# Designing an antibody Fv against a halobacterial HTH iclR-type protein

The target is an HTH iclR-type domain-containing protein from Halobacteria.

Target sequence (residues named without a prefix): MTRSATTTPDVSLPTDLDSARAKLVFLYLAAADGATADDLRDDLAVTKGTVLSITGTLRERGYLERRDGRYELA

Starting Fv (heavy chain H:, light chain L:, each numbered sequentially): VH: QVQLVQSGAEMKKPGASVKVSCKASGYTFTNHYMHWVRQAPGQGLEWMGWINTKSGDTNYAQKFQDWVTMTRDTSINTAYMELRLRSDDTAVYYCARSMLYVKNTGIKDWGQGTLVTVSS VL: DIQMTQSPSFLSASVGDRVTITCRASQGIYNYLAWYQQKPGKAPKLLIYAASRLKRGVPSRFGGSGSGTEFTLTISSLQPEDFATYYCQQDYNGIWTFGPGTKVEIK

In silico complex, binder last:
């Protein structure tokens, strides 16, 4: 994964993301320009059930949307 | 499906004001900025400013600072741009959203545009 | 404020040509630069963000490069549907500035 060459942060974490895994999924999606559930499971080394739980919470809070079978930050 | 649907075309005289609406759907309205960008006939894109739809804070381009007022109504997911008109303000006015929490992603979603014609 | 310029203002090219459009900022903006395509009567469409990242779904013949003050948009093999005006846009300082645009017409 190639890091941006900017000197300013591209991402601000929402204050209502309580778990480290929710924060990690959020940051992953910001960097990767979206991902499938399988991408998140594989790259973050979590179960698919955990992916679905976290992405469900993020969708409920309005931080991601699903487009063409991929999760993207909203 | 993200949609930004703007109010219809307006015909105005110099000295009047116009208030253009932009109704958002398909996403959480209060997690975004709403920007306003205009385009005079045959001319380029001109950024007018943004409103933080969560806080209501605004940031206007210096050129528009005394002319424009941007507001929003979170109960109906609608942003507004009100402009005190001069004869050279004929343009298509666009709303466009950007995320509060992520920068440098470009502007992915735009409204369809609202033509405001100013004639004497 | 950050000023943005583009060159050329107008470009006539044939299908299959390689097209290059240049955008310059009046001060360093790192990679905070996006490119848009606009067709008559339509809202602008995002092509490139962060100077070089292709938006998903945009054809791979589009590419962006540059950092700091000078940026380029390249269309490697111009297609008939690429008739449009192209704008760069900076987003470095919380204020958006668009370049003046480059109109691309088929010869």
């Amino acid at each position: 994964m190639t890091r941006s060459a900017t000197t300013t942060p591209d991402v601000s974490l929402p204050t209502d993301l309580d778990s480290a895994r929710a924060k990690l999924v959020f940051l992953y999606l910001a960097a990767a320009d979206g991902a499938t559930a399988d991408d998140l499971r594989d790259d973050l080394a979590v179960t698919k059930g955990t992916v679905l739980s976290i992405t469900g919470t993020l969708r409920e809070r309005g931080y991601l949307e699903r487009r063409d079978g991929r999760y993207e930050l909203a | 499906q993200v949609q930004l649907v703007q109010s219809g075309a307006e015909m105005k005289k110099p000295g009047a004001s116009v208030k253009v609406s932009c109704k958002a759907s398909g996403y959480t309205f209060t997690n975004h900025y709403m920007h306003w960008v205009r385009q005079a006939p045959g001319q380029g894109l001109e950024w007018m400013g943004w409103i933080n739809t969560k806080s209501g804070d605004t940031n206007y381009a210096q050129k528009f600072q005394d002319w424009v007022t941007m507001t929003r109504d979170t109960s109906i997911n609608t942003a507004y741009m009100e402009l005190r008109l001069r004869s050279d303000d004929t343009a298509v006015y666009y709303c466009a959203r950007s995320m509060l929490y992520v920068k440098n992603t470009g502007i992915k979603d735009w409204g369809q545009g609202t033509l405001v014609t100013v004639s004497s | 404020d950050i000023q943005m310029t583009q060159s050329p203002s107008f470009l006539s090219a044939s299908v299959g040509d390689r097209v290059t459009i240049t955008c310059r900022a009046s001060q360093g903006i790192y990679n905070y630069l996006a490119w848009y395509q606009q067709k008559p009567g339509k809202a602008p469409k995002l092509l490139i963000y962060a100077a070089s990242r292709l938006k998903r779904g945009v054809p791979s013949r589009f590419g962006g490069s540059g950092s700091g003050t000078e940026f380029t948009l390249t269309i490697s093999s111009l297609q008939p549907e690429d008739f449009a005006t192209y704008y760069c846009q900076q987003d470095y300082n919380g204020i958006w500035t668009f370049g003046p645009g480059t109109k691309v017409e088929i010869k």

All structures and binding effects here come from computation rather than measurement.

## Design 1: L:W96Y

Q: L:Trp96 in CDR-L3 has no lasting contact with the target. What does tyrosine do here?

A: Predicted binding is improved, and the replacement is kept. Tyrosine makes no lasting contact either, but the pose shifts, and L:Arg53 trades a backbone hydrogen bond with target Ala31 for a salt bridge with Asp33. The benefit is probably indirect.

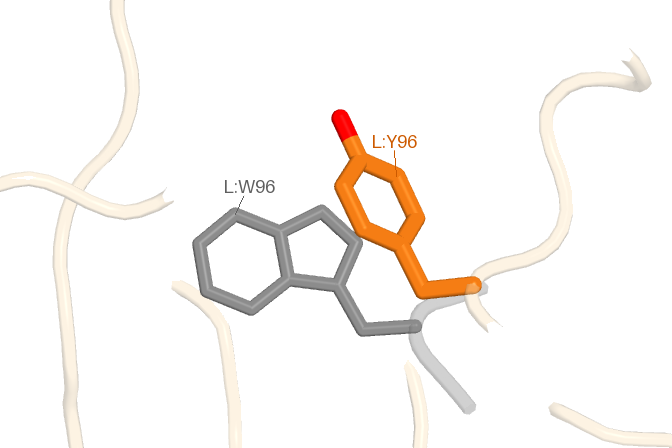
L:W96Y, with the old side chain gray and the new one orange; target residues, blue in close-ups, are too distant to appear. Throughout, dashed lines are the polar contacts of just the one model drawn; some don't hold up in repeat predictions, and the text doesn't count them.

## Design 2: H:H32F/H:L100I/H:T105S

Q: H:His32 in CDR-H1 grazes target Ala74, while H:Leu100 and H:Thr105 in CDR-H3 lack stable contacts. What follows from replacing all three?

A: Predicted binding is about the same, so none is kept. H:Phe32 rests against Ala74, but the pose shifts and the Asp33 salt bridge disappears. Gains and losses may cancel.

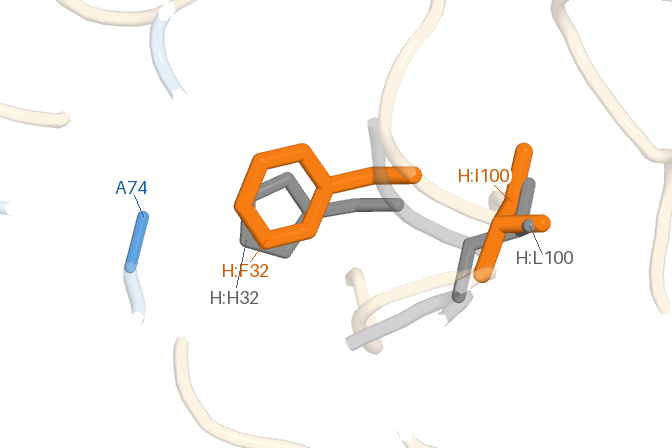
H:H32F and H:L100I with target Ala74.

## Design 3: H:H32F/H:M99S/L:D91N

Q: H:His32 brushes Ala74, H:Met99 in CDR-H3 lies against Leu73 and Ala74, and L:Asp91 in CDR-L3 has no regular target partner. How does this combination fare?

A: It is a better predicted binder, and all three replacements carry forward. H:Phe32 covers Ala74, while H:Ser99 gives up methionine's contacts. In the shifted pose, H:Asn104 hydrogen-bonds to the backbone of Thr8, and L:Arg53 to those of Thr7 and Ala31, losing its salt bridge. These bonds may help, but no single replacement can be credited.

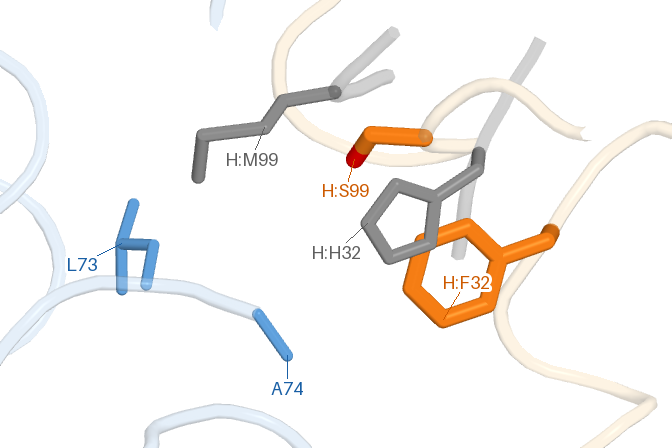
H:M99S and H:H32F with target Leu73 and Ala74.

## Design 4: H:N31G

Q: H:Asn31 in CDR-H1 hydrogen-bonds to the backbone of Arg61 and Gly62 and leans on Tyr63. What happens with glycine?

A: Predicted binding is far weaker, and no reliable pose emerges. Glycine has no side chain, so the design probably loses an anchor supplied by the asparagine amide.

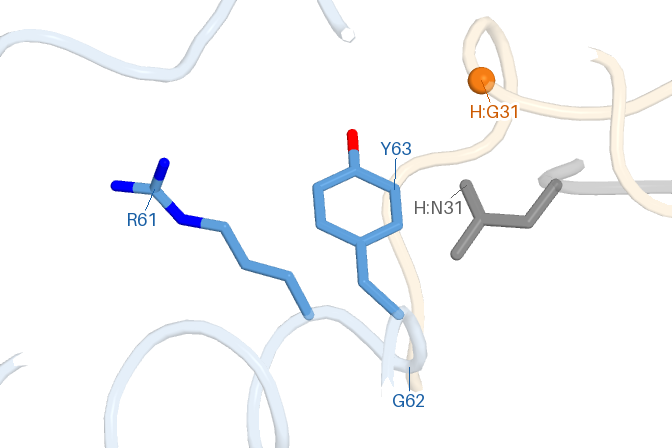
H:N31G with target Arg61, Gly62 and Tyr63.

## Design 5: L:Y30S

Q: L:Tyr30 in CDR-L1 makes no persistent target contact. How does the smaller serine compare?

A: Predicted binding is essentially unchanged, and design 3 remains the best design so far. Serine just reaches Thr6. H:Asn104 gains contact with Pro9 and a hydrogen bond to the Asp10 backbone, perhaps offset by L:Arg53 losing its bond to Thr7.

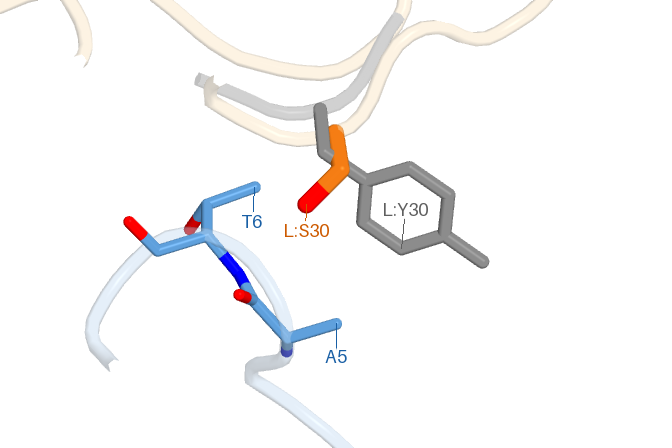
L:Y30S with target Ala5 and Thr6.

## Design 6: L:I95R

Q: L:Ile95 in CDR-L3 has no stable target partner. What does a positive charge do here?

A: It leaves predicted binding about the same and is not kept. L:Arg56 loses its packing against Arg67, and the new arginine finds no partner, which may be why its charge matters little.

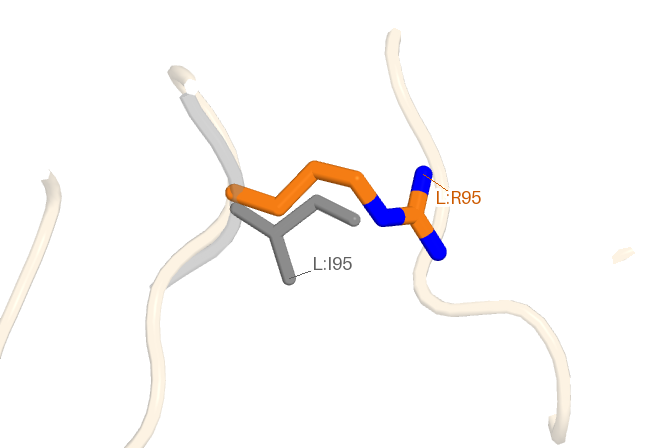
L:I95R, with no target residue near enough to draw.

## Design 7: H:T105S/L:Y30S

Q: Neither H:Thr105 nor L:Tyr30 touches the target consistently. What if both become serine?

A: Predicted binding is stronger, and both are kept. Neither serine holds a contact, but H:Asn104 settles against Pro9 and Asp10 and bonds to the Asp10 backbone. Comparison with design 5 suggests that H:T105S contributes, at least alongside L:Y30S. Similar contacts appear there too, so they explain the gain only partly.

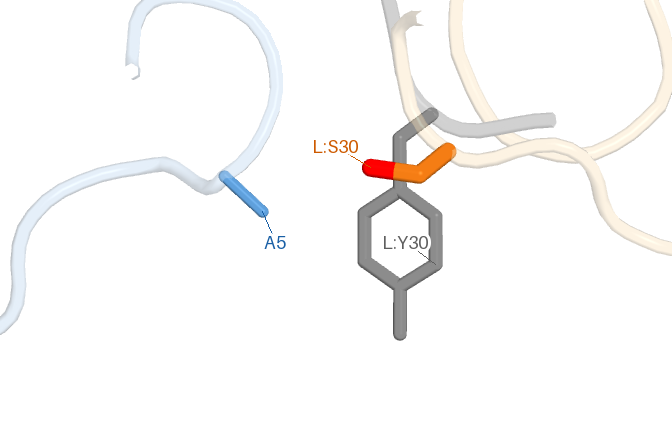
L:Y30S with target Ala5.

## Design 8: H:N31F

Q: H:Asn31 bonds to the Arg61 and Gly62 backbone and touches Tyr63. How does an aromatic ring fare in its place?

A: This is a much poorer predicted binder than design 7. Phenylalanine lies against Gly62 and Tyr63, but its ring cannot make the amide's hydrogen bonds. Together with the glycine result, this suggests that those bonds matter more than bulk.

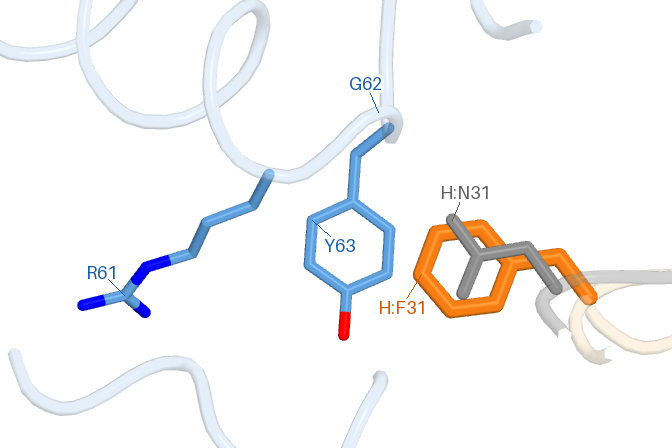
H:N31F with target Arg61, Gly62 and Tyr63.

## Design 9: H:T28D/L:Y32F/L:R56L

Q: H:Thr28 in CDR-H1 skims Arg61 and Gly62, and L:Tyr32 in CDR-L1 hydrogen-bonds to Asp10. L:Arg56 in CDR-L2 sits against the like-charged Arg67 and forms a salt bridge with Glu72. What does replacing them do?

A: Predicted binding is greatly reduced. In a shifted pose, H:Asp28 gains a backbone bond with Arg61 but approaches the negative Asp16. L:Phe32 loses the hydrogen bond to Asp10. L:Leu56 touches Arg66, Arg67, Arg70 and Glu72, with a backbone bond to Glu72 but no salt bridge. The repulsion or either loss could be responsible.

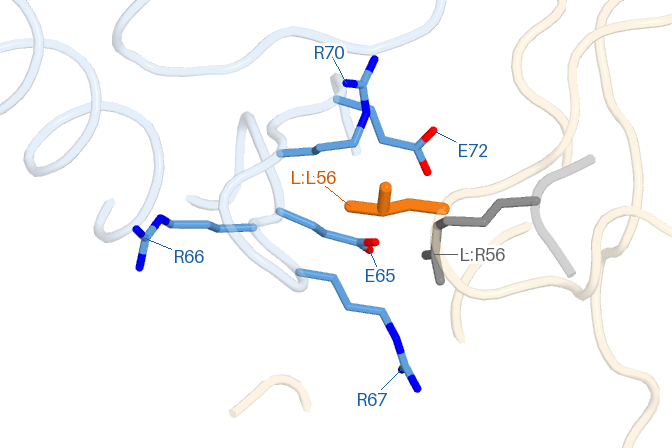
L:R56L with target Glu65, Arg66, Arg67, Arg70 and Glu72.

## Design 10: H:T28V/L:R56F

Q: H:Thr28 lightly touches Arg61 and Gly62, and L:Arg56 pairs with Glu72 beside Arg67. What if both become hydrophobic?

A: Predicted binding is weaker. Valine meets Gly62 and phenylalanine meets Arg67, but the Glu72 salt bridge is gone again. That is a plausible cause, although the two replacements are not separated.

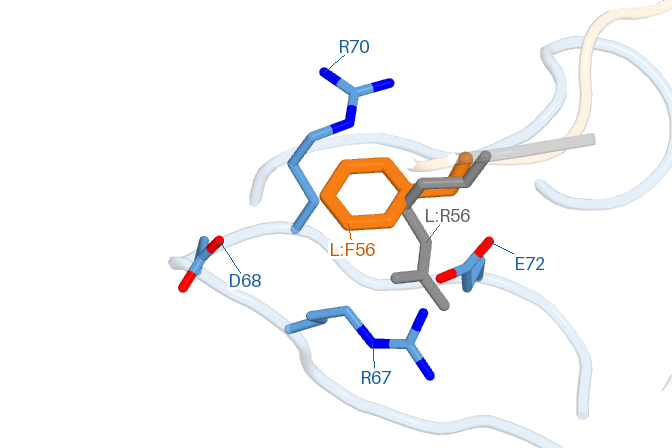
L:R56F with target Arg67, Asp68, Arg70 and Glu72.

## Design 11: H:T28P

Q: H:Thr28 makes glancing contact with Arg61 and Gly62. What is the effect of proline alone?

A: The design is a far poorer predicted binder. Proline rests on Gly62, and H:Arg97 gains a salt bridge with Glu65, so the contacts do not explain the drop. Proline may restrict the loop's backbone unfavorably.

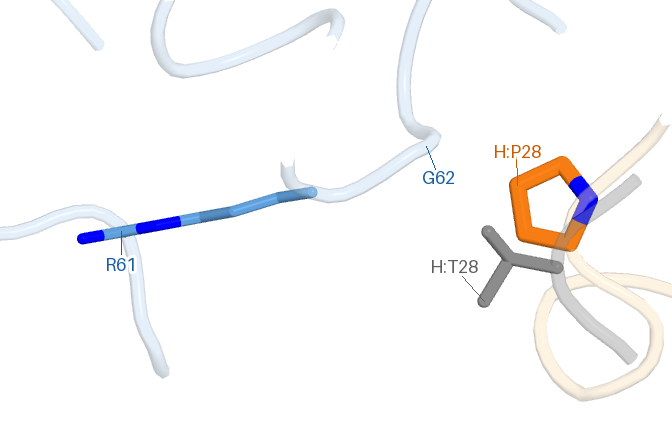
H:T28P with target Arg61 and Gly62.

## Design 12: H:Y101R

Q: H:Tyr101 in CDR-H3 shares a backbone hydrogen bond with Ser12 and nestles against Pro14, Phe26 and Tyr63. How does arginine compare?

A: Predicted binding is much weaker, and the binder cannot be placed with confidence. This largely nonpolar patch probably suits an aromatic ring better than a flexible, charged side chain.

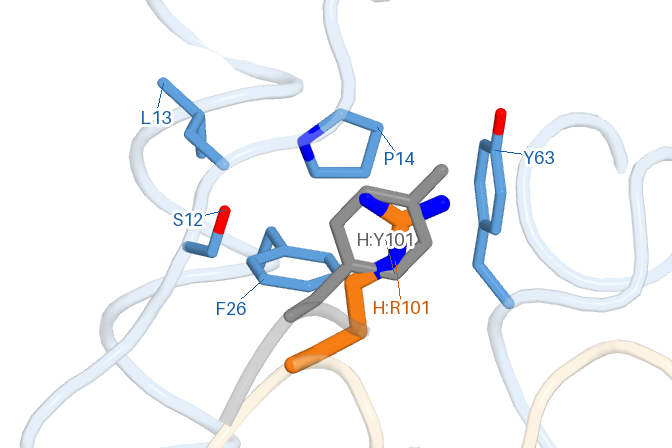
H:Y101R with target Ser12, Leu13, Pro14, Phe26 and Tyr63.

## Design 13: H:F32G

Q: H:Phe32 sits against Ala74. What happens when its side chain is removed?

A: Predicted binding is sharply reduced. Glycine makes no lasting contact, H:Asn31 leaves Tyr63, and H:Lys108 loses its bond to the Ala74 backbone. New contacts elsewhere, including with Glu65, apparently do not compensate. The ring probably both covers Ala74 and positions its neighbors.

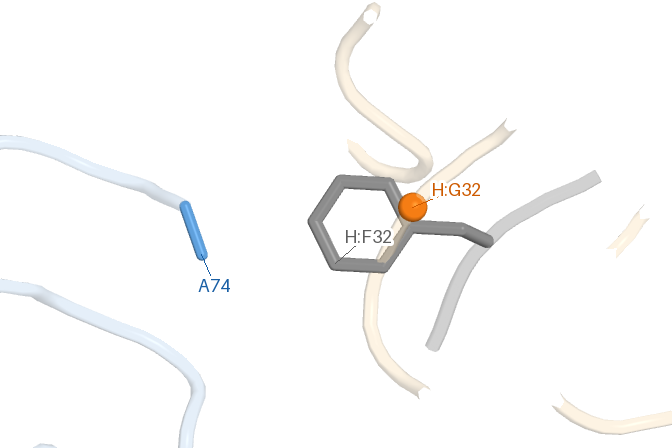
H:F32G with target Ala74.

## Design 14: H:T28N/H:Y101R/L:Y32K

Q: H:Thr28 grazes Arg61 and Gly62, H:Tyr101 occupies the Phe26 patch, and L:Tyr32 bonds to Asp10. What do an amide and two positive charges bring?

A: The result is a much poorer predicted binder, with no dependable pose. H:Y101R alone does similar damage and may be sufficient, so the other replacements cannot be judged.

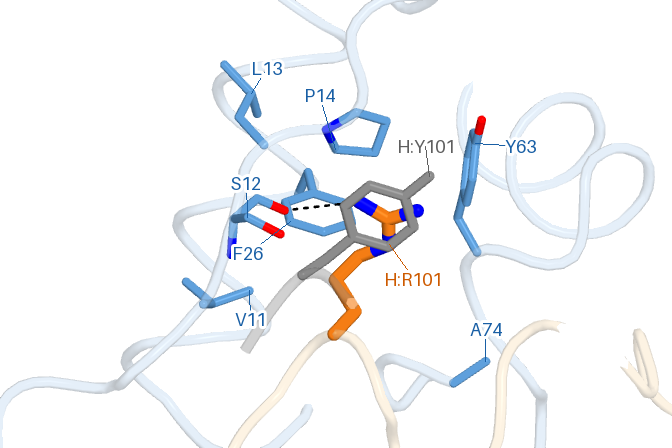
H:Y101R with target residues including Ser12, Pro14, Phe26, Tyr63 and Ala74.

## Design 15: L:A50T

Q: L:Ala50 in CDR-L2 just brushes Thr6. How does the larger threonine fare?

A: Predicted binding is improved over design 7, making this the best design so far. Threonine fits against Thr7, and its branched side chain probably reaches the target's N-terminal loop better than alanine's methyl group.

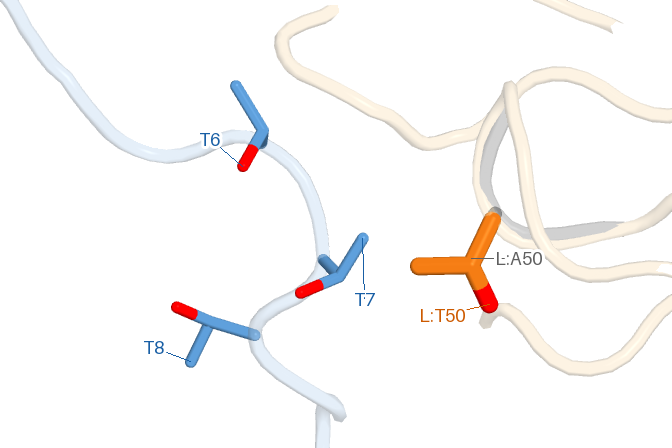
L:A50T with target Thr6, Thr7 and Thr8.

## Design 16: H:L100K

Q: H:Leu100 in CDR-H3 now makes faint contact with Ser12. What does lysine do here?

A: Predicted binding is reduced. Lysine touches Ser12 just as faintly, so the contacts offer no explanation. A nonpolar residue may support the loop, which would fit the apparent tolerance of isoleucine in design 2.

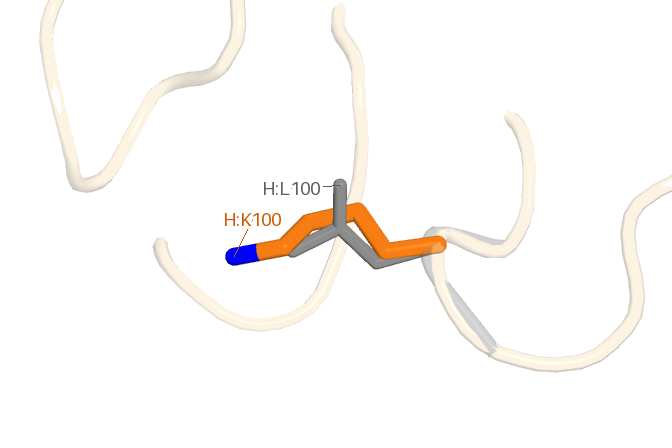
H:L100K, with no target residue close enough to show.

## Design 17: H:Y101R/H:N104K/L:R56Y

Q: H:Tyr101 contacts the Phe26 patch, H:Asn104 in CDR-H3 bonds to the Thr8 and Asp10 backbone, and L:Arg56 pairs with Glu72. What comes of replacing all three?

A: Predicted binding is far weaker, and no trustworthy pose is found. H:Y101R is again a likely cause, though removing the amide and the salt-bridging arginine may add to it.

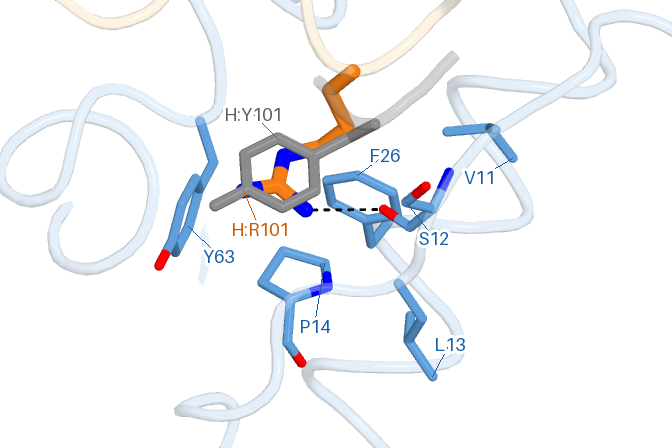
H:Y101R with target Val11 through Pro14, Phe26 and Tyr63.

## The final design

Design 15 is the best overall and a far better predicted binder than the start, with a confidently modelled interface. It carries H:H32F/H:M99S/H:T105S and L:Y30S/L:A50T/L:D91N/L:W96Y.

Final sequence: VH: QVQLVQSGAEMKKPGASVKVSCKASGYTFTNFYMHWVRQAPGQGLEWMGWINTKSGDTNYAQKFQDWVTMTRDTSINTAYMELRLRSDDTAVYYCARSSLYVKNSGIKDWGQGTLVTVSS VL: DIQMTQSPSFLSASVGDRVTITCRASQGISNYLAWYQQKPGKAPKLLIYTASRLKRGVPSRFGGSGSGTEFTLTISSLQPEDFATYYCQQNYNGIYTFGPGTKVEIK

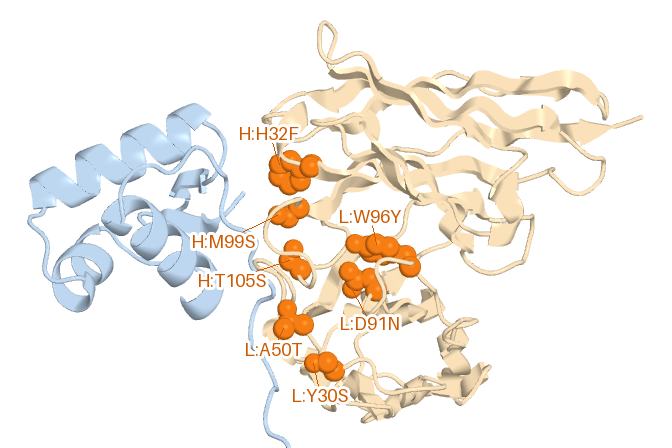
The whole final complex, with the target pale blue, the binder pale orange and side chains that differ from the start as orange spheres.

## What this target wants from a binder

The predictions favor aromatic rings on the target's nonpolar patches: H:Tyr101 against Pro14, Phe26 and Tyr63, and H:Phe32 against Ala74. They also favor an amide at H:Asn31, which bonds to the backbone of Arg61 and Gly62.

Along the target's N-terminal loop, the small, branched L:Thr50 is preferred to alanine. The amides of H:Asn104 and L:Asn31 bond to this loop's backbone, and L:Tyr32 bonds to Asp10, while elsewhere the positive L:Arg56 pairs with Glu72. These polar contacts look worth preserving, although none is tested alone.

The predictions argue against positive charge at H:Leu100 or H:Tyr101, glycine at H:Asn31 or H:Phe32, phenylalanine at H:Asn31, and proline at H:Thr28. Designs that trade hydrogen bonds or the Glu72 salt bridge for hydrophobic contact are poorer predicted binders. Replacements at positions without direct target contact sometimes help, probably by adjusting how their neighbors meet the target.